An antibody Fv against the ribonuclease P protein

The target is the protein component of ribonuclease P from Actinomycetota, part of the enzyme that trims the 5′ end of precursor tRNA.

Target sequence: MVVLVAPGSGTTAFVAGRRIGGAVHRNRARRILKAAWREVGTRAREGYDIAFVARGAIRGSKTQDLVAEMEELLTRAGVMGA

Starting heavy and light chains: VH: QVQLQESGPGLVKPSETLSLTCTVSGGSISSGYPWWGWIRQPPGKGLEWIGSIYYTGTTYYNPSLKSRVTISVDTSKNQFSLKMNSMTAADTAVYYCARDGGSFLYYSPDTMNNAFGYWGQGTLVTVSS VL: QSALTQPPSVSGAPGQRVAISCTGSSANTGTIFHTHWYQQLPRTAPKLLIYGSRKRASGVPDRFSGSQSGTSASLVITGLQPEDEADYFCQSTLLEDLDVVFGTGTKVTVL

The site is a largely hydrophobic stretch of β-strands, including Val2 to Pro7, Val15 and Tyr48 to Val53, bordered by arginine-bearing helices and loops. Antibody residues are marked heavy or light, and all others belong to the target. Numbering is sequential along each chain. Every structure and binding call here comes from prediction, not measurement.

The first candidate makes the change light Leu98Tyr in CDR-L3, where the leucine rests on Val2 and Val53. The predicted binding call is a loss, so the starting design stays. No reliable pose emerges, so I can only suspect that an aromatic ring fits these valines poorly.

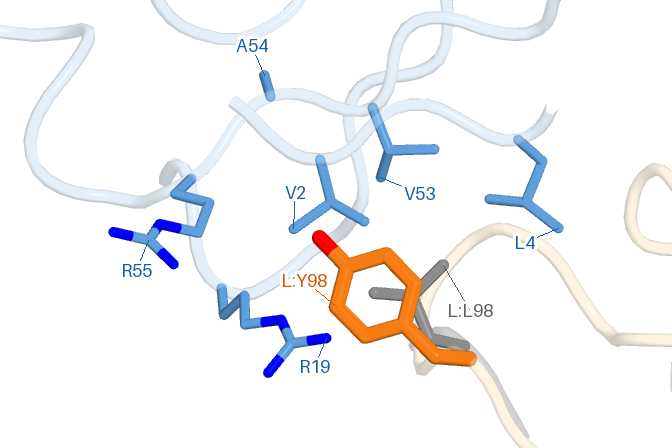
Light Leu98Tyr near target Val2, Leu4 and Val53, with the old side chain gray, the new one orange and target residues blue. Only one of the repeated predictions is pictured each time, with dashes for its possible hydrogen bonds; the text follows the consensus of the predictions, so the two can differ.

Next come heavy Leu105Pro, Tyr107Gly and Asp110Gly in CDR-H3. Leu105 lies against Val5 and Tyr48, Tyr107 has no stable contact, and Asp110 pairs backbones with Val3 and touches Leu73, close to the acidic Glu69. The modelled association improves, making this the best design so far. Gly110 grazes Leu73, the other two make no lasting contact, and light Asp97 loses its salt bridge to Arg19. Relief of charge repulsion may help, or the loop may settle differently.

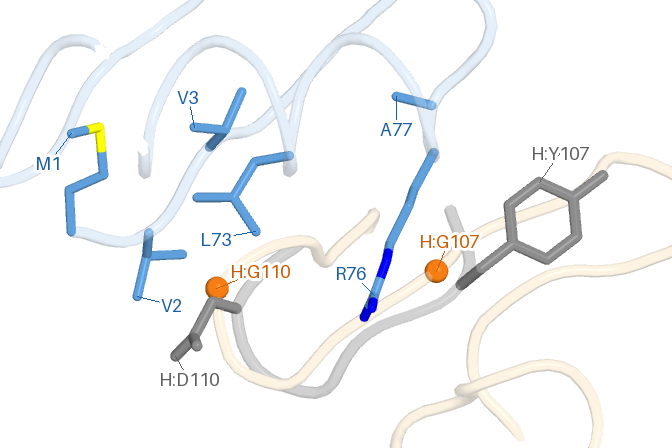
Heavy Asp110Gly and Tyr107Gly, with target Val3, Leu73, Arg76 and Ala77.

Another candidate combines heavy Met112Asn with light Thr31Ser and Asp97Glu. The methionine covers Val2 and Leu4 and pairs backbones with Val3, the threonine has no steady partner, and the aspartate brushes Arg18 and Arg19. The variant is predicted to bind about equally well and is not kept. Heavy Asn112 pairs with Val5 instead, light Ser31 stays free, and light Glu97 reaches the Arg18 backbone and forms a salt bridge with Arg19. These polar gains may just offset the lost packing.

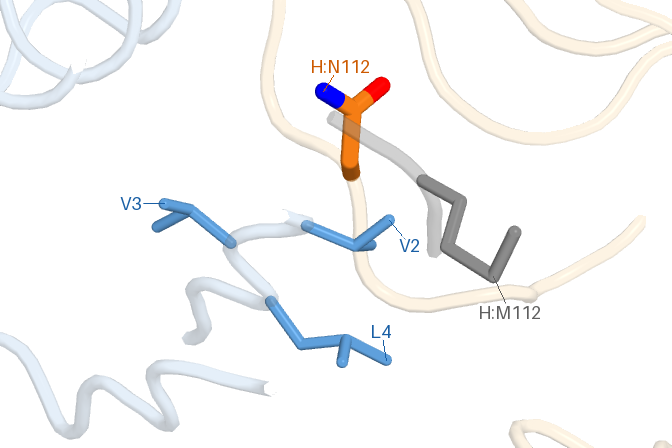
Heavy Met112Asn beside target Val2, Val3 and Leu4.

Heavy Tyr106Leu and Met112Leu are then tried with light Leu95Ile. Heavy Tyr106 skims Val5, heavy Met112 sits as before, and light Leu95 spans Leu4, Val15, Ala51 and Val53. In the prediction, this set underperforms the best design so far. Heavy Leu106 loses touch, heavy Leu112 only grazes the strand, and light Ile95 keeps just Leu4 and Val15. Thinner packing at these positions is a plausible cause, despite new contacts elsewhere.

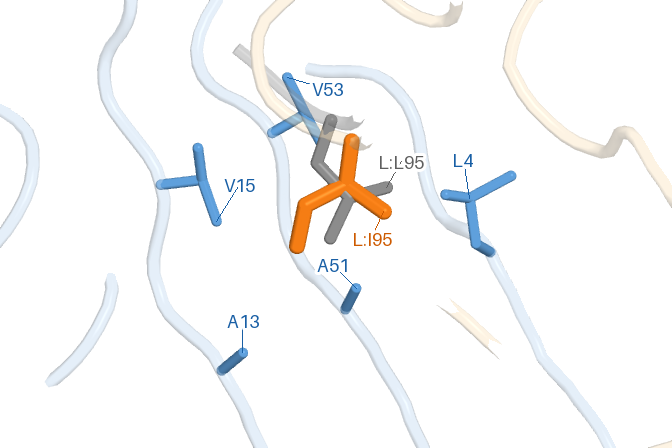
Light Leu95Ile among target Leu4, Val15, Ala51 and Val53.

Light Phe33Trp alters a CDR-L1 ring lying across Leu4, Val5, Ala6, Asp49 and Ala51. The predicted call is a large gain, and the change is carried forward. Tryptophan keeps those neighbours and adds Ile50. Its broader indole probably buries more of the surface where the two strands run side by side, and here the credit belongs to a single residue.

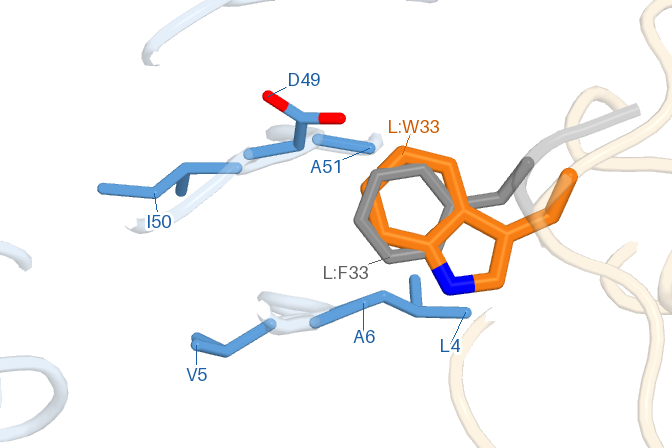
Light Phe33Trp over target Leu4 to Ala6 and Asp49 to Ala51.

Light Leu95Ile and Leu98Tyr now come together, replacing one leucine on Leu4, Val15 and Ala51 and another on Val2 and Val53. Predicted association deteriorates sharply. The isoleucine gives up Ala51, and the tyrosine leaves both valines, merely brushing Leu4. Light Tyr51 and Glu96 also come off Pro7 and Gly17. Shape seems to matter here as well as hydrophobicity.

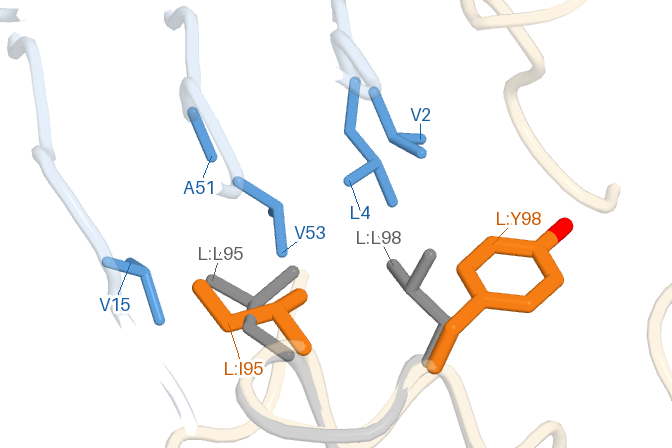
Light Leu95Ile and Leu98Tyr, with target Val2, Leu4, Val15, Ala51 and Val53.

The following candidate carries heavy Tyr106Phe with light Gly52Ala and Leu95Arg. The tyrosine now has no stable contact, the glycine lies just beside Ala6 and Pro7, and the leucine occupies its hydrophobic patch. The variant is expected to bind less well. Heavy Phe106 gains Val5 to Pro7 and light Ala52 changes little, but light Arg95 retains only Val15. Poorer coverage of the patch, here by a charged side chain, probably outweighs the gains.

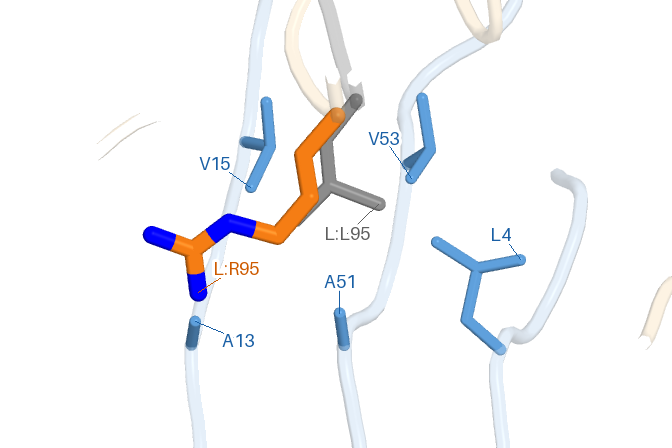
Light Leu95Arg near target Leu4, Val15, Ala51 and Val53.

Heavy Tyr60Leu and Asn114Asp replace a CDR-H2 tyrosine resting on Val2 and a CDR-H3 asparagine grazing Leu4. The pair is computed to outperform the best design so far and is adopted. Leu60 only brushes Arg55, while Asp114 settles against Leu4. That closer fit may contribute, but the contacts explain little and neither change is tested alone.

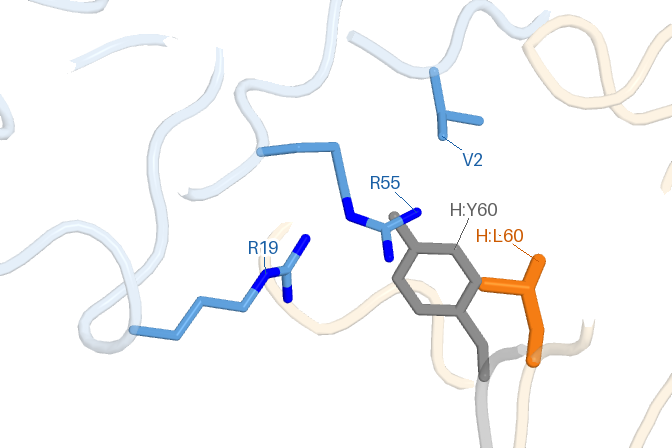
Heavy Tyr60Leu with target Val2, Arg19 and Arg55.

Next are light Trp33Thr, Leu95Met and Glu96Leu. The tryptophan covers its pair of strands, the leucine touches Leu4, Val15, Ala51 and Val53, and the glutamate lies on Val15 and Gly17. The predicted call is a heavy loss. The pose shifts: Thr33 has no steady contact, Met95 hardly reaches Val15, Leu96 keeps only Gly17, and light His34 loses its hydrogen bond to Asp49. Removing the large ring is a likely cause, though the other changes may share the blame.

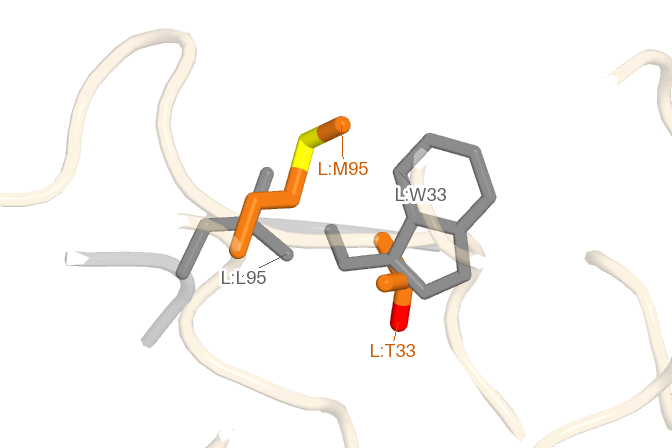
Light Trp33Thr and Leu95Met, with the old binder laid onto the new pose and no target residue close enough to draw.

Heavy Tyr33Asp and Tyr54His accompany light Leu98Phe. Both tyrosines skim Arg76, and the leucine sits on Val2 and Val53. The modelled association weakens. Heavy Asp33 forms a salt bridge with Arg76 and heavy His54 remains marginal, while light Phe98 trades Val53 for Leu4. This fits the idea that rings sit badly at light 98, although the heavy changes could also cost something.

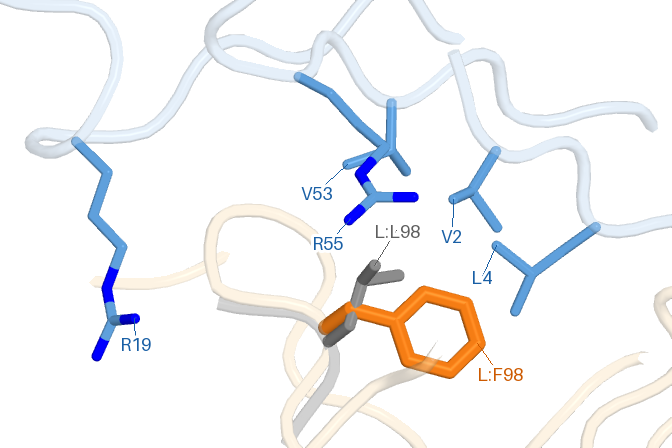
Light Leu98Phe near target Val2, Leu4 and Val53.

Then come heavy Tyr55Phe, Tyr106Ser and Met112Tyr. Tyr55 has no lasting contact, while Tyr106 and Met112 pair backbones with Ala77 and Val3, respectively. The variant is predicted to bind better and becomes the best design so far. Both backbone bonds go, leaving Ser106 free and Tyr112 grazing Val5. However, Phe55 now lies against Arg76, and heavy Ser103 hydrogen-bonds to that arginine's backbone. A better seat on this helix may explain the gain.

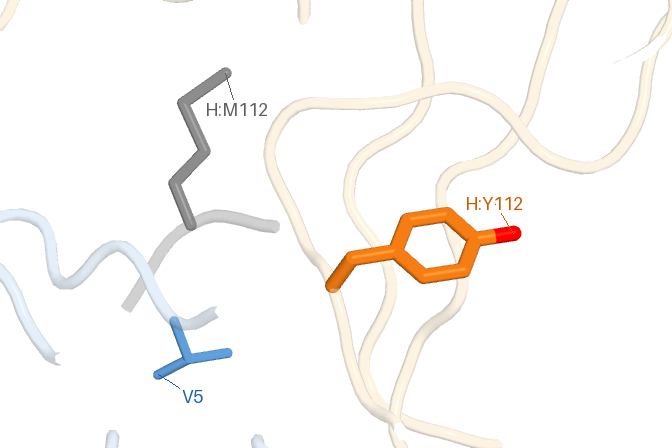
Heavy Met112Tyr near target Val5, with the old binder laid onto the new pose.

Heavy Tyr54Gln and Thr111Tyr are combined with light Trp33Tyr. The tyrosine brushes Leu73 and Arg76, the threonine rests on Val5, and the tryptophan spans its usual strands. This set falls short of the best design so far in the prediction. Heavy Gln54 loses contact and heavy Tyr111 moves to Ala77. Light Tyr33 hydrogen-bonds to the Leu4 and Asp49 backbones but covers less surface, and heavy Phe55 and Ser103 release Arg76. The new bonds apparently cannot repay these losses.

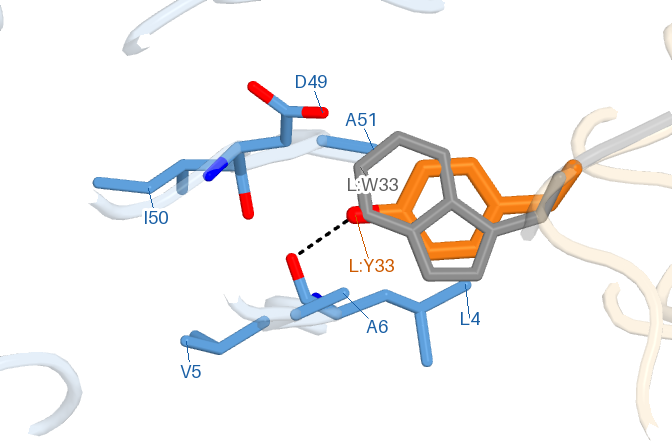
Light Trp33Tyr over target Leu4 to Ala6 and Asp49 to Ala51.

Light Gly52His puts a side chain where CDR-L2 passes close to Ala6 and Pro7. The computed binding call is a loss. Histidine does pack against both, but the pose shifts. CDR-H3 gains backbone bonds to Val3, while heavy Tyr33 and Phe55 leave Arg76 and heavy Thr59 leaves Arg55. I infer that there is too little room here, so added bulk tilts the antibody.

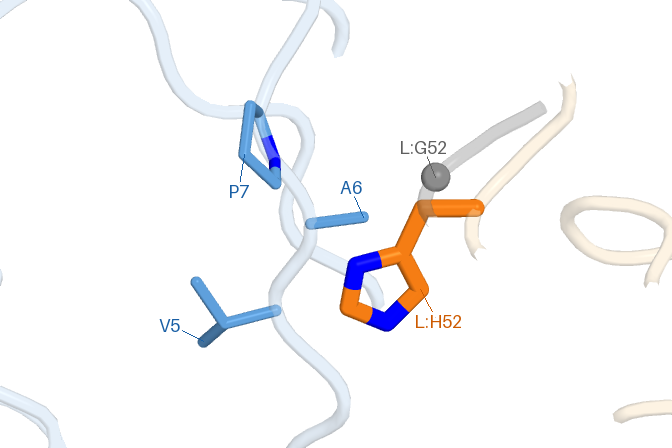
Light Gly52His beside target Val5, Ala6 and Pro7.

Heavy Gly107His changes a residue whose backbone hydrogen-bonds to Arg45. The predicted association holds, and the glycine stays. Histidine makes no stable contact, which suggests that this bond contributes little.

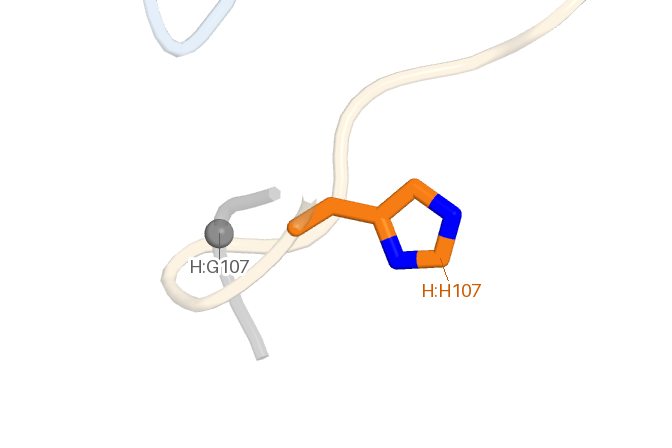
Heavy Gly107His, with no target residue close enough to draw.

Heavy Ser103Ala removes the hydroxyl from a residue that bonds to the Arg76 backbone and touches Ala77. The variant is expected to bind about as well and is not adopted. Alanine keeps the Ala77 contact, so the hydrogen bond looks dispensable.

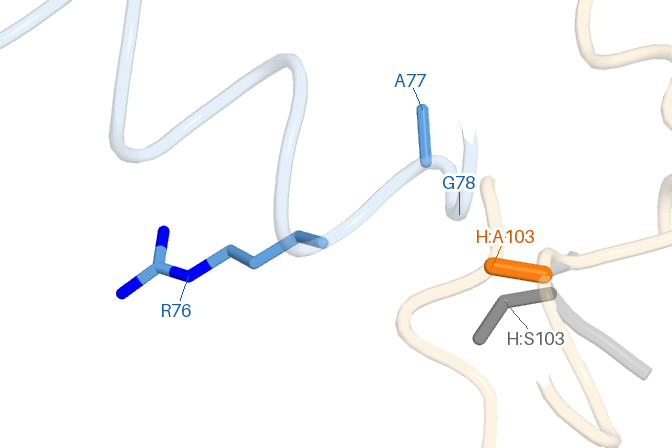
Heavy Ser103Ala beside target Arg76, Ala77 and Gly78.

Heavy Phe55Ile and light Asp97Asn alter the ring on Arg76 and an aspartate just within reach of Arg19. The pair roughly matches the best design so far in the prediction, and neither change is kept. The isoleucine loses Arg76, while the asparagine still grazes Arg19. Neither the ring nor the charge seems essential, which cautions against crediting heavy Phe55 for the earlier gain.

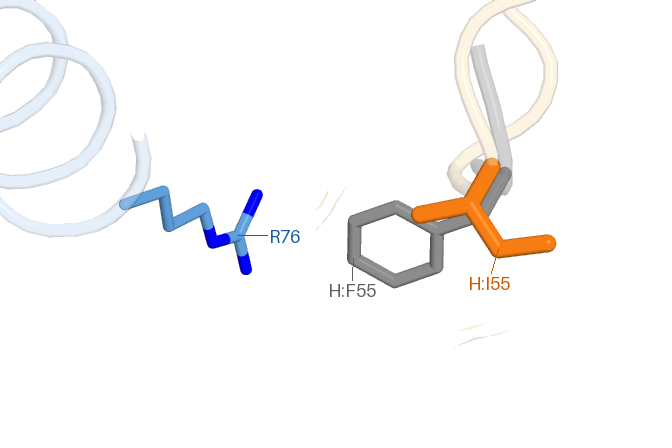
Heavy Phe55Ile near target Arg76.

Heavy Tyr33Glu, Tyr54Met and Asp114Glu replace residues that respectively lie on Arg76, skim Leu73 and Arg76, and rest on Leu4. The predicted call is a loss. Glu33 forms a salt bridge with Arg76, but Met54 and Glu114 have no steady contacts, and the pose shifts. Heavy Asn113 loses Leu4 and its bond to Val3, so loosening along that strand may outweigh the charge pair.

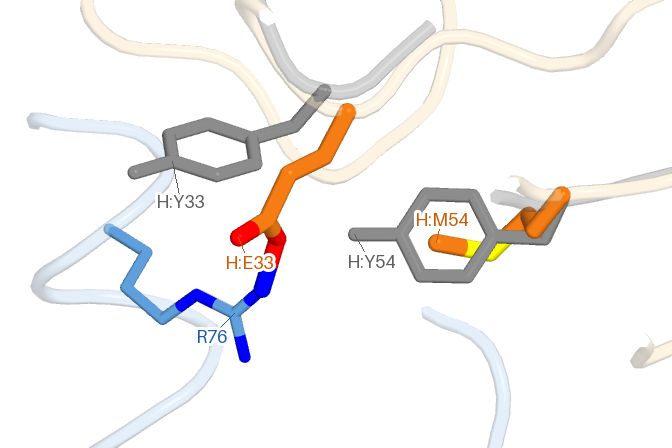
Heavy Tyr33Glu and Tyr54Met near target Arg76, with the old binder laid onto the new pose.

The overall best design carries light Phe33Trp and heavy Tyr55Phe, Tyr60Leu, Leu105Pro, Tyr106Ser, Tyr107Gly, Asp110Gly, Met112Tyr and Asn114Asp. It is predicted to bind far better than the start, with a confidently modelled interface.

Its sequences are: VH: QVQLQESGPGLVKPSETLSLTCTVSGGSISSGYPWWGWIRQPPGKGLEWIGSIYFTGTTLYNPSLKSRVTISVDTSKNQFSLKMNSMTAADTAVYYCARDGGSFPSGSPGTYNDAFGYWGQGTLVTVSS VL: QSALTQPPSVSGAPGQRVAISCTGSSANTGTIWHTHWYQQLPRTAPKLLIYGSRKRASGVPDRFSGSQSGTSASLVITGLQPEDEADYFCQSTLLEDLDVVFGTGTKVTVL

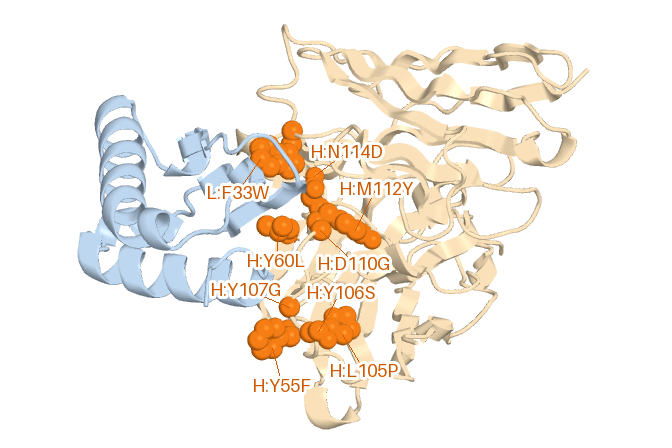
The whole final complex, with the target pale blue, the binder pale orange and side chains that differ from the start as orange spheres.

Above all, the predictions favor well-fitted hydrophobic cover for this target's strands. That means tryptophan at light 33 across Leu4 to Ala6 and Asp49 to Ala51, leucine at light 95 against Val15 and Ala51, and leucine at light 98 on Val2 and Val53. Light His34 adds a hydrogen bond to Asp49, and light 52 does best as glycine. On the heavy side, the favored design has Thr111, Asn113 and Asp114 along Val3 to Val5, no acid at 110, and aromatic rings at 33 and 55 beside Arg76, although heavy 55, 103 and 107 look tolerant.

The predictions argue against smaller residues at light 33, rings at light 98, bulk at light 52 and replacing light Leu95, though several of these are tested only in combination. No candidate that adds a salt bridge to Arg19 or Arg76 improves predicted binding, so such charge pairs look a poor trade for packing on the strands.